Side-chain swaps in a minibinder against a Xanthomonadaceae phosphoglycerate mutase

The site on this phosphoglycerate mutase from Xanthomonadaceae poses a problem of mixed chemistry. Nonpolar side chains lie among charged groups and exposed backbone, so a binder must cover the former while compensating for any water it strips from the latter. The binder here is a helical miniprotein of 63 residues. All structures are computer models, and all effects on binding are predicted from them rather than measured.

Target sequence: MQTTFIVVRHAEKLAGGAEDPPLDGDGQARAQALAQTLAEVPLQAVYSTPTRRTRETAAPVAAAMGLEVRDYDPGLAPSELATMLHIRHAGDTVLLVGHSNTVPGIVTALCACPVDPLTEEDYGDLYLVRLSADGEATMERGRF

Starting binder sequence: MRAELERKLREHEGTPLYGFLKRIYRQLFYGSARDPAYANMSPEEREKLFQLVISAVRELEAQ

Predicted starting complex, target first:
């Protein structure tokens, strides 16, 4: 039995310096594309940080699967988050939505493998982490 | 810390959680000595990871 994590950065946000901006039109389209990309994936949980942009990125796929978007604390160290997720969701498939400055560290903590940093201009990367029952982890990169 | 984690591995053998515990075991006792990506974990960091994992497993077991 395998544990699977799918990790993404939030989609494009509204420009203009607003505090807690929502997605812009490109971001809304990308959130729909995420739902399409994951349409055949048997998600059991969806997590996001409590910002508009991350929640809105998660919302279409969560709605399509009949799942609530669950908050995770953006202040958790990546090792703490990864431990909670691995234990709580052993054997599950889970989506996490985060931020450009945190997603690579979260993926590294989940897979115990190196992940290059993201820039603020990087949208659409999807990280697929799988952990086998014998403790072997893999990480694959895709797009949405 | 080694003996406690070995006990947890035996207790959870055949379950989905076993894979995670096995990876943690390798990370705590082998990764820092052999794998450059994890060679930088200090004794304090190893203890923190161990306590984090063990308390989370015990919390799960109590449910």
């Amino acid at each position: 039995m395998q544990t699977t994590f799918i990790v993404v950065r939030h989609a494009e946000k509204l420009a203009g310096g607003a505090e807690d901006p929502p997605l812009d039109g490109d971001g809304q389209a990308r959130a729909q594309a995420l739902a399409q990309t994951l349409a055949e994936v048997p998600l059991q949980a969806v997590y996001s940080t409590p910002t508009r942009r991350t929640r809105e990125t998660a919302a279409p796929v969560a709605a399509a699967m009949g799942l609530e978007v669950r908050d995770y604390d953006p202040g958790l160290a990546p090792s703490e988050l990864a431990t909670m997720l691995h234990i709580r969701h052993a054997g599950d498939t889970v989506l996490l939505v985060g931020h450009s400055n945190t997603v690579p560290g979260i993926v590294t903590a989940l897979c115990a493998c190196p992940v290059d940093p993201l820039t603020e201009e990087d949208y659409g990367d999807l990280y697929l982490v799988r952990l086998s029952a014998d403790g072997e982890a893999t990480m694959e990169r895709g797009r949405f | 810390m080694r003996a406690e984690l070995e006990r947890k591995l035996r207790e959870h053998e055949g379950t989905p959680l076993y894979g995670f515990l096995k990876r943690i075991y390798r990370q705590l006792f082998y990764g820092s000595a052999r794998d450059p990506a994890y060679a930088n974990m200090s004794p304090e960091e190893r203890e923190k990871l161990f306590q984090l994992v063990i308390s989370a497993v015990r919390e799960l077991e109590a449910q």

Every swap is made in the binder. Each mutant is compared with the working design, meaning the best design up to that point, which is initially the starting sequence.

In the Leu17Val, Tyr38Phe and Ala56Arg mutant, predicted recognition of the target is far poorer. In the working design, Leu17 of helix 2 rests on target Ile87, the loop residue Tyr38 meets target Ala112, and Ala56 of helix 3 grazes target Thr83 and Ile87. The mutant cannot be placed reliably on the target. A shorter side chain and a new charge beside target Ile87 may both be costly, but their effects are not separable.

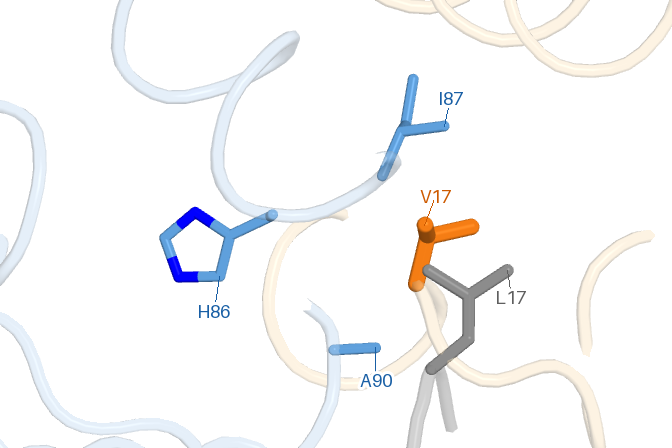
Leu17Val beside target His86, Ile87 and Ala90, with the old side chain in gray, the new one in orange and target residues in blue. These views use one predicted model apiece and draw its polar contacts as dashes; the discussion ignores those that don't recur across predictions.

For the Gly19Leu, Phe20His and Leu49Ile mutant, we expect binding to be much weaker than the working design's. Gly19 ordinarily forms a main-chain hydrogen bond with target Ala133, Phe20 covers target Thr83, His86 and Ile87, and Leu49 only brushes target Thr83. No dependable complex emerges. Leucine may crowd the close approach that glycine allows, and histidine offers a more polar ring than phenylalanine.

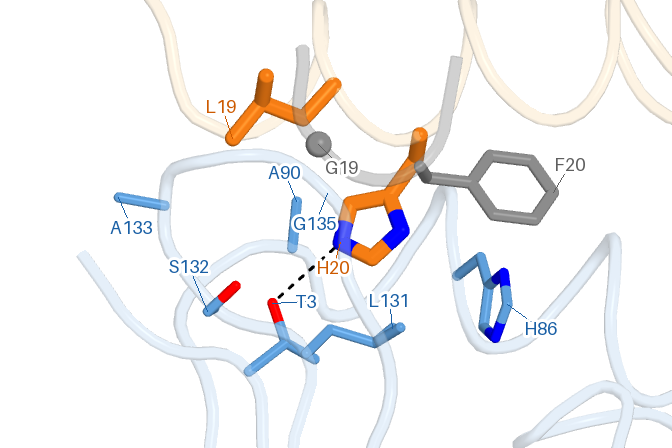
Phe20His and Gly19Leu near target His86, Ala90, Leu131 and Ala133.

With Phe20Thr, the binder is expected to bind less tightly. Threonine still touches target His86 and Ile87 and adds a hydrogen bond to the backbone of that histidine, but it no longer reaches target Thr83. Elsewhere, binder Lys48 gains a salt bridge with target Glu80, and Leu17 and Leu49 gain packing, while Arg23 slips off target Ala112. The additions apparently do not repay the loss of the broad aromatic face.

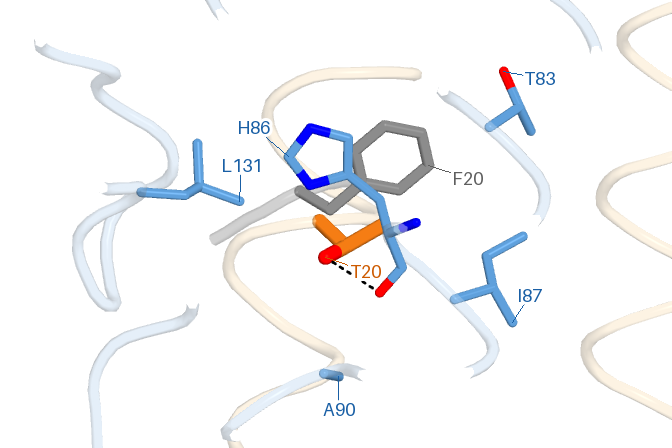
Phe20Thr with target Thr83, His86, Ile87, Ala90 and Leu131.

Modelled binding to the target under Leu52Ile is essentially preserved. Either isomer lies against target Glu80 and Thr83 from helix 3, which suggests that branching matters little here. Binder Arg34, Asp35 and Tyr38 pick up contacts with target Ala137, Pro114 and Thr108, respectively, while Val57 loses target Ile87. The swap is not carried forward.

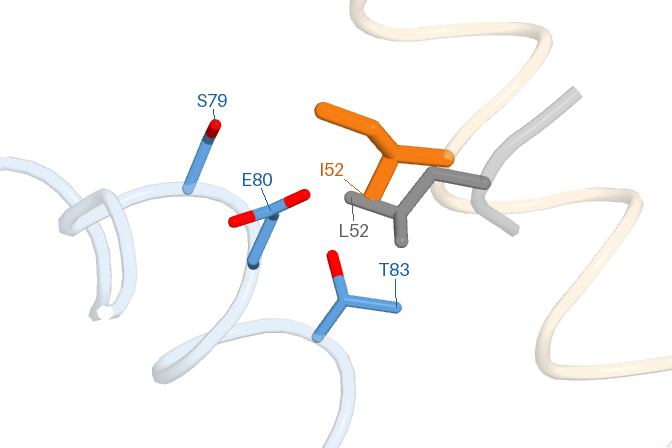
Leu52Ile beside target Ser79, Glu80 and Thr83.

The combination of Pro16Glu, Arg26Pro and Leu60Ala is predicted to be strongly unfavorable. Before the swaps, the loop residue Pro16 sits against target Met1, Ala90 and Gly91, and Leu60 against target Ile87. Arg26 hydrogen-bonds to the backbone of target Asp134 and Gly135 and pairs with target Glu136. The mutant has no trustworthy bound model. Proline at 26 is a plausible cause, since it removes the charge and can distort helix 2, but it is not tested alone.

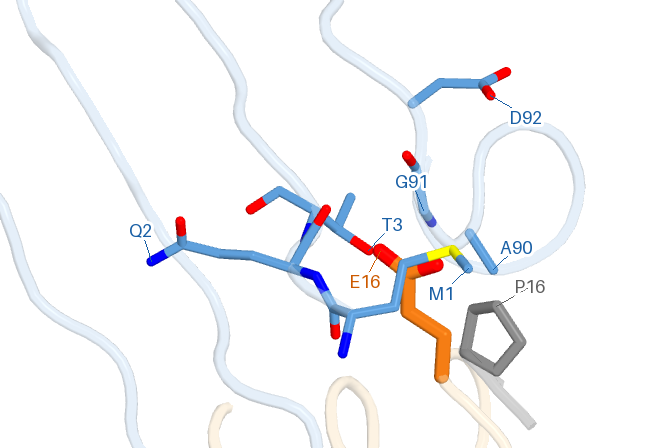
Pro16Glu, laid onto the earlier design's pose, near target Met1, Ala90, Gly91 and Asp92.

In the Pro16Arg, Tyr18Leu and Phe20Lys mutant, computed recognition is much poorer. Tyr18 makes only glancing contact with target Ala133, whereas Pro16 and Phe20 both pack against the target. Putting flexible, positively charged chains at these two positions probably spoils that fit, although the modelled complex is too uncertain to show how.

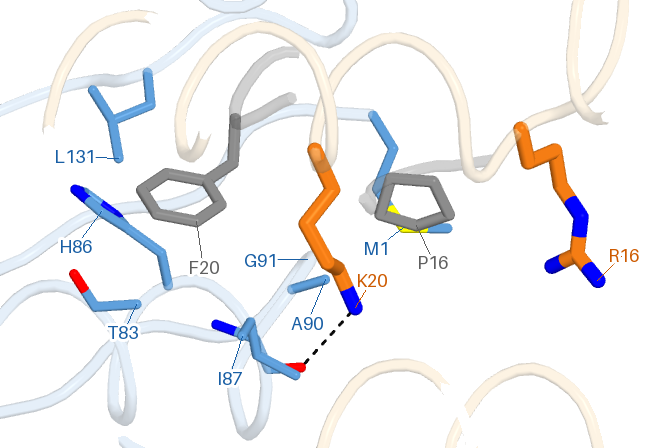
Phe20Lys and Pro16Arg with target Met1, Thr83, His86, Ile87 and Ala90.

For the Leu17Met, Gly19Gln and Leu52Glu mutant, we expect far weaker binding than for the working design. No convincing bound arrangement is found, so only the old contacts offer guidance. Glutamate at 52 would face the like charge of target Glu80, glutamine at 19 would add bulk beside target Ala133, and methionine would reshape the contact with target Ile87. Any of these could contribute.

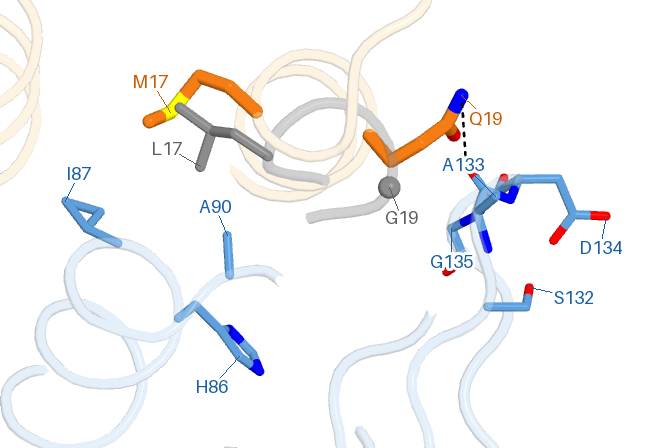
Gly19Gln and Leu17Met near target Ile87, Ala90, Ala133 and Asp134.

With Gly19Met, Lys22Gln and Leu49Val, the binder is expected to bind much less tightly. The swaps replace the lysine that lies along target Asp134, shorten a marginal contact with target Thr83, and again put a large side chain where the two backbones meet. Crowding at 19 would fit the other mutants that replace this glycine, but each has accompanying swaps and none gives a reliable complex.

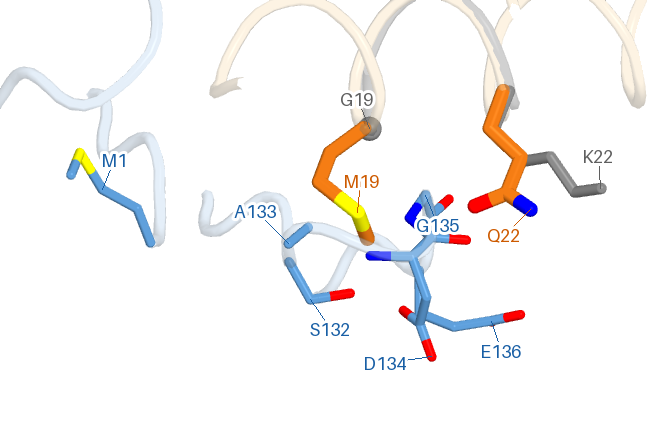
Gly19Met and Lys22Gln, laid onto the earlier design's pose, beside target Ser132 through Glu136.

Predicted binding under Arg23Val is severely impaired. From helix 2, Arg23 reaches out to hydrogen-bond with the backbone of target Ala109 and Leu110 and leans on target Ala112. The valine mutant finds no well-defined position on the target. Valine is probably too short to span this gap, and its β-branching is also less suited to a helix.

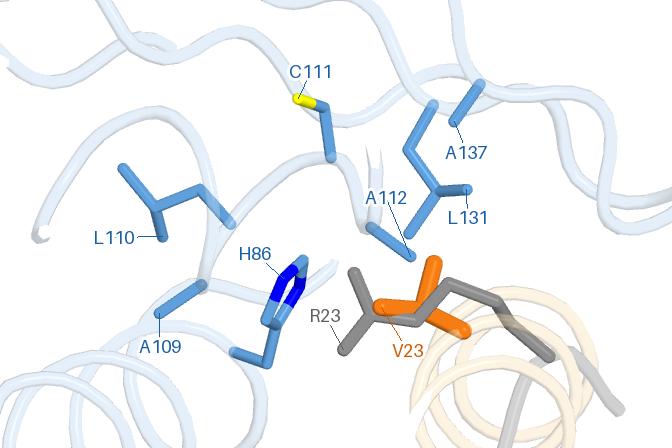
Arg23Val with target Ala109, Leu110, Cys111, Ala112 and Leu131.

Leu17Phe is computed to be highly unfavorable for binding. This swap alone, at a leucine that rests on target Ile87, leaves no credible model of the complex. Both residues are hydrophobic, so the likely problem is shape, with too little room for a rigid ring.

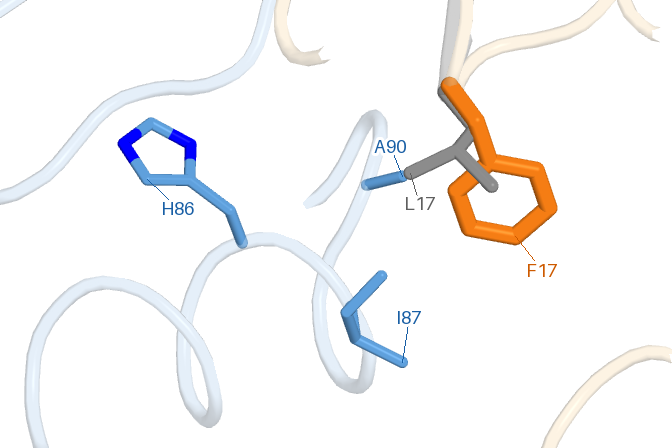
Leu17Phe beside target His86, Ile87 and Ala90.

In the Tyr18Glu, Ala56Leu and Leu60Ala mutant, predicted recognition is far better. Where Ala56 hardly reaches the surface, Leu56 settles onto target Thr83, Met84 and Ile87. Ala60 largely withdraws from target Ile87, and Glu18, like the tyrosine, only skims target Ala133. Binder Glu59 gains a salt bridge with target Arg88, and Leu17 and Val53 gain packing. Gly19 and Arg26 lose their hydrogen bonds to target Ala133 and Gly135, respectively, and Arg23 loses contact with target Ala112. Burial of nonpolar surface by Leu56 is a reasonable explanation, though no mutant isolates it. All three swaps enter the working design.

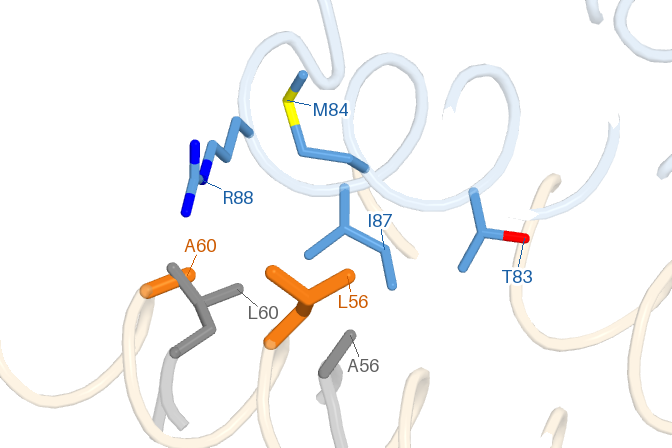
Ala56Leu and Leu60Ala with target Thr83, Met84, Ile87 and Arg88.

For the Pro16Asp, Gly19Leu and Leu52Tyr mutant, we expect binding to be much weaker than the new working design's. In that design, Gly19 lies just within reach of target Leu131, Ser132, Ala133 and Gly135, so leucine may collide with them. Aspartate also brings charge to the proline's nonpolar contact, and tyrosine adds bulk near target Glu80 and Thr83. Without a reliable bound model, the cause stays unresolved.

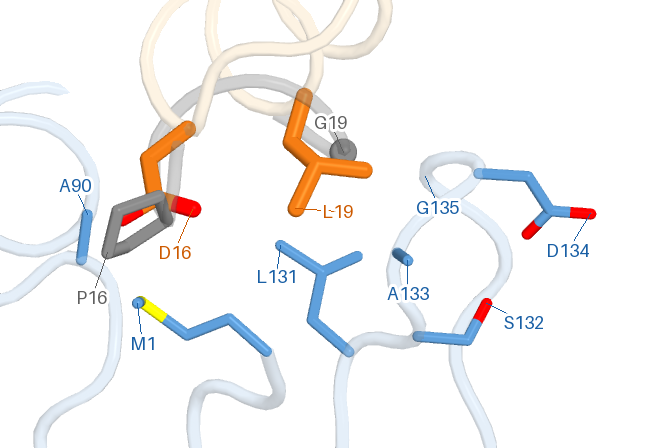
Gly19Leu and Pro16Asp near target Met1, Ala90 and Leu131 through Gly135.

With Arg26Asn, the binder is expected to bind less tightly. Arginine supplies a salt bridge to target Glu136 and a hydrogen bond to the backbone of target Asp134, whereas asparagine keeps no persistent contact. A short, neutral amide seems to lack the reach and charge that this acidic stretch favors.

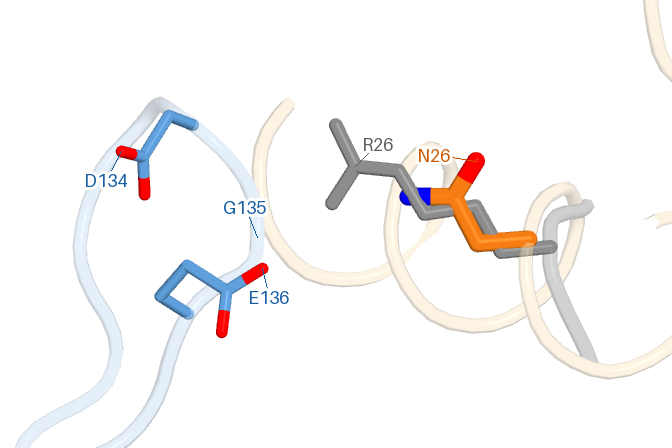
Arg26Asn beside target Asp134, Gly135 and Glu136.

Modelled binding under Arg23Trp is improved. Tryptophan gives up arginine's hydrogen bonds to the target backbone and instead packs among target His86, Leu110, Cys111, Ala112, Leu131 and Gly135. Binder Arg26 regains its hydrogen bond to target Gly135, and the loop residues Pro36 and Ala37 meet target Pro114 and Thr108, although Phe20 loses target Leu131 and Val53 loses target Ile87. Together with the valine result, this suggests a largely nonpolar hollow that valine cannot reach, arginine spans and the indole ring fills. Trp23 joins the working design.

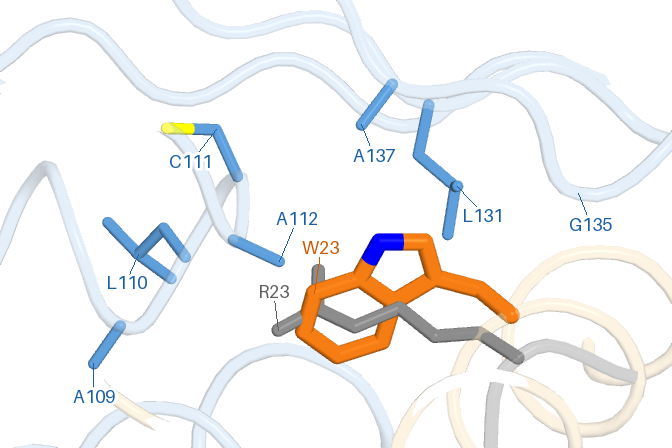
Arg23Trp with target Leu110, Cys111, Ala112, Leu131 and Gly135.

The combination of Leu17Asn, Gln27Glu and Leu56Phe is predicted to be very unfavorable. Asn17 retains only faint contact where leucine packs against target Ile87 and Ala90. Phe56 keeps target Met84 and Ile87 but loses target Thr83, while Glu27 touches target Ala112 as glutamine does. Binder Val53 gains target Thr83, but Pro36 and Val57 lose target Thr108 and Ile87, respectively. Looser nonpolar packing around target Ile87 may account for the decline, though no single swap can be blamed.

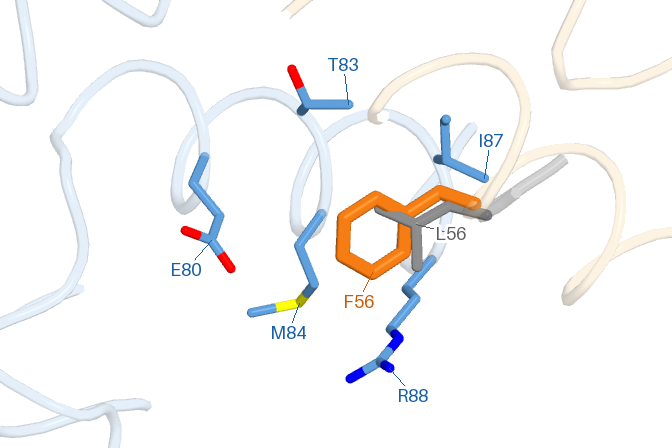
Leu56Phe near target Glu80, Thr83, Met84, Ile87 and Arg88.

In the Arg26Lys mutant, computed recognition is essentially intact. Lysine keeps the salt bridge with target Glu136 and the hydrogen bond to target Gly135, losing the one to target Asp134. Set beside the asparagine result, this implies that a long, positively charged chain matters more than the guanidinium group itself. The working design retains arginine.

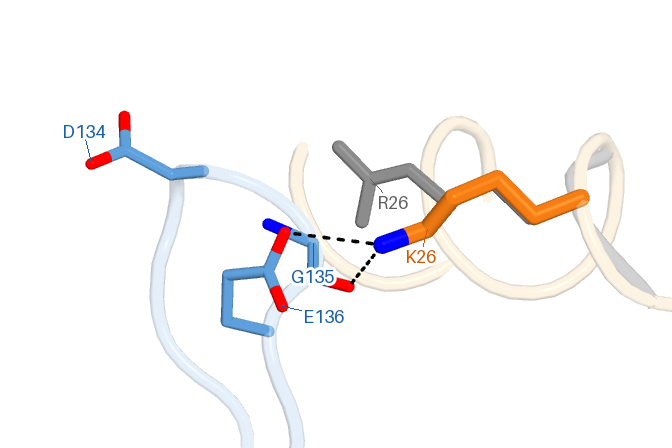
Arg26Lys beside target Asp134, Gly135 and Glu136.

The best design overall carries Tyr18Glu, Arg23Trp, Ala56Leu and Leu60Ala. It is predicted to bind far better than the starting design, and its interface is modelled with confidence.

Final binder sequence: MRAELERKLREHEGTPLEGFLKWIYRQLFYGSARDPAYANMSPEEREKLFQLVISLVREAEAQ

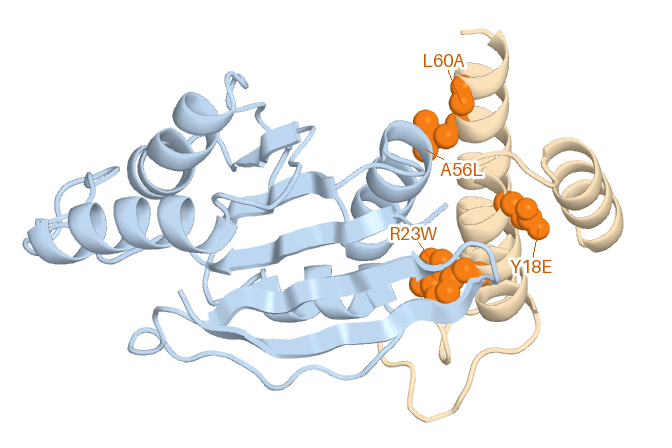
The whole final complex, with the target in pale blue, the binder in pale orange and the side chains that differ from the start as orange spheres.

The predictions favor a binder that covers target Thr83, Met84, His86 and Ile87 with well-fitted hydrophobic groups from helices 2 and 3. Single swaps support leucine at 17 and phenylalanine at 20, and allow leucine or isoleucine at 52. Leucine at 56 is supported only as part of a combination. Position 23 does best with tryptophan, reaching toward target Leu110 and Leu131, and position 26 with arginine or lysine, paired with target Glu136. Binder Pro16 and the loop from Asp35 to Tyr38 add further contacts whose separate value is untested.

The predictions disfavor small side chains at 20 and 23, a phenyl ring at 17 and a short, neutral residue at 26. Less directly, the combined swaps argue for keeping glycine at 19, avoiding proline within helix 2, and keeping charged or strongly polar groups out of the packing positions 16, 17, 20, 52 and 56.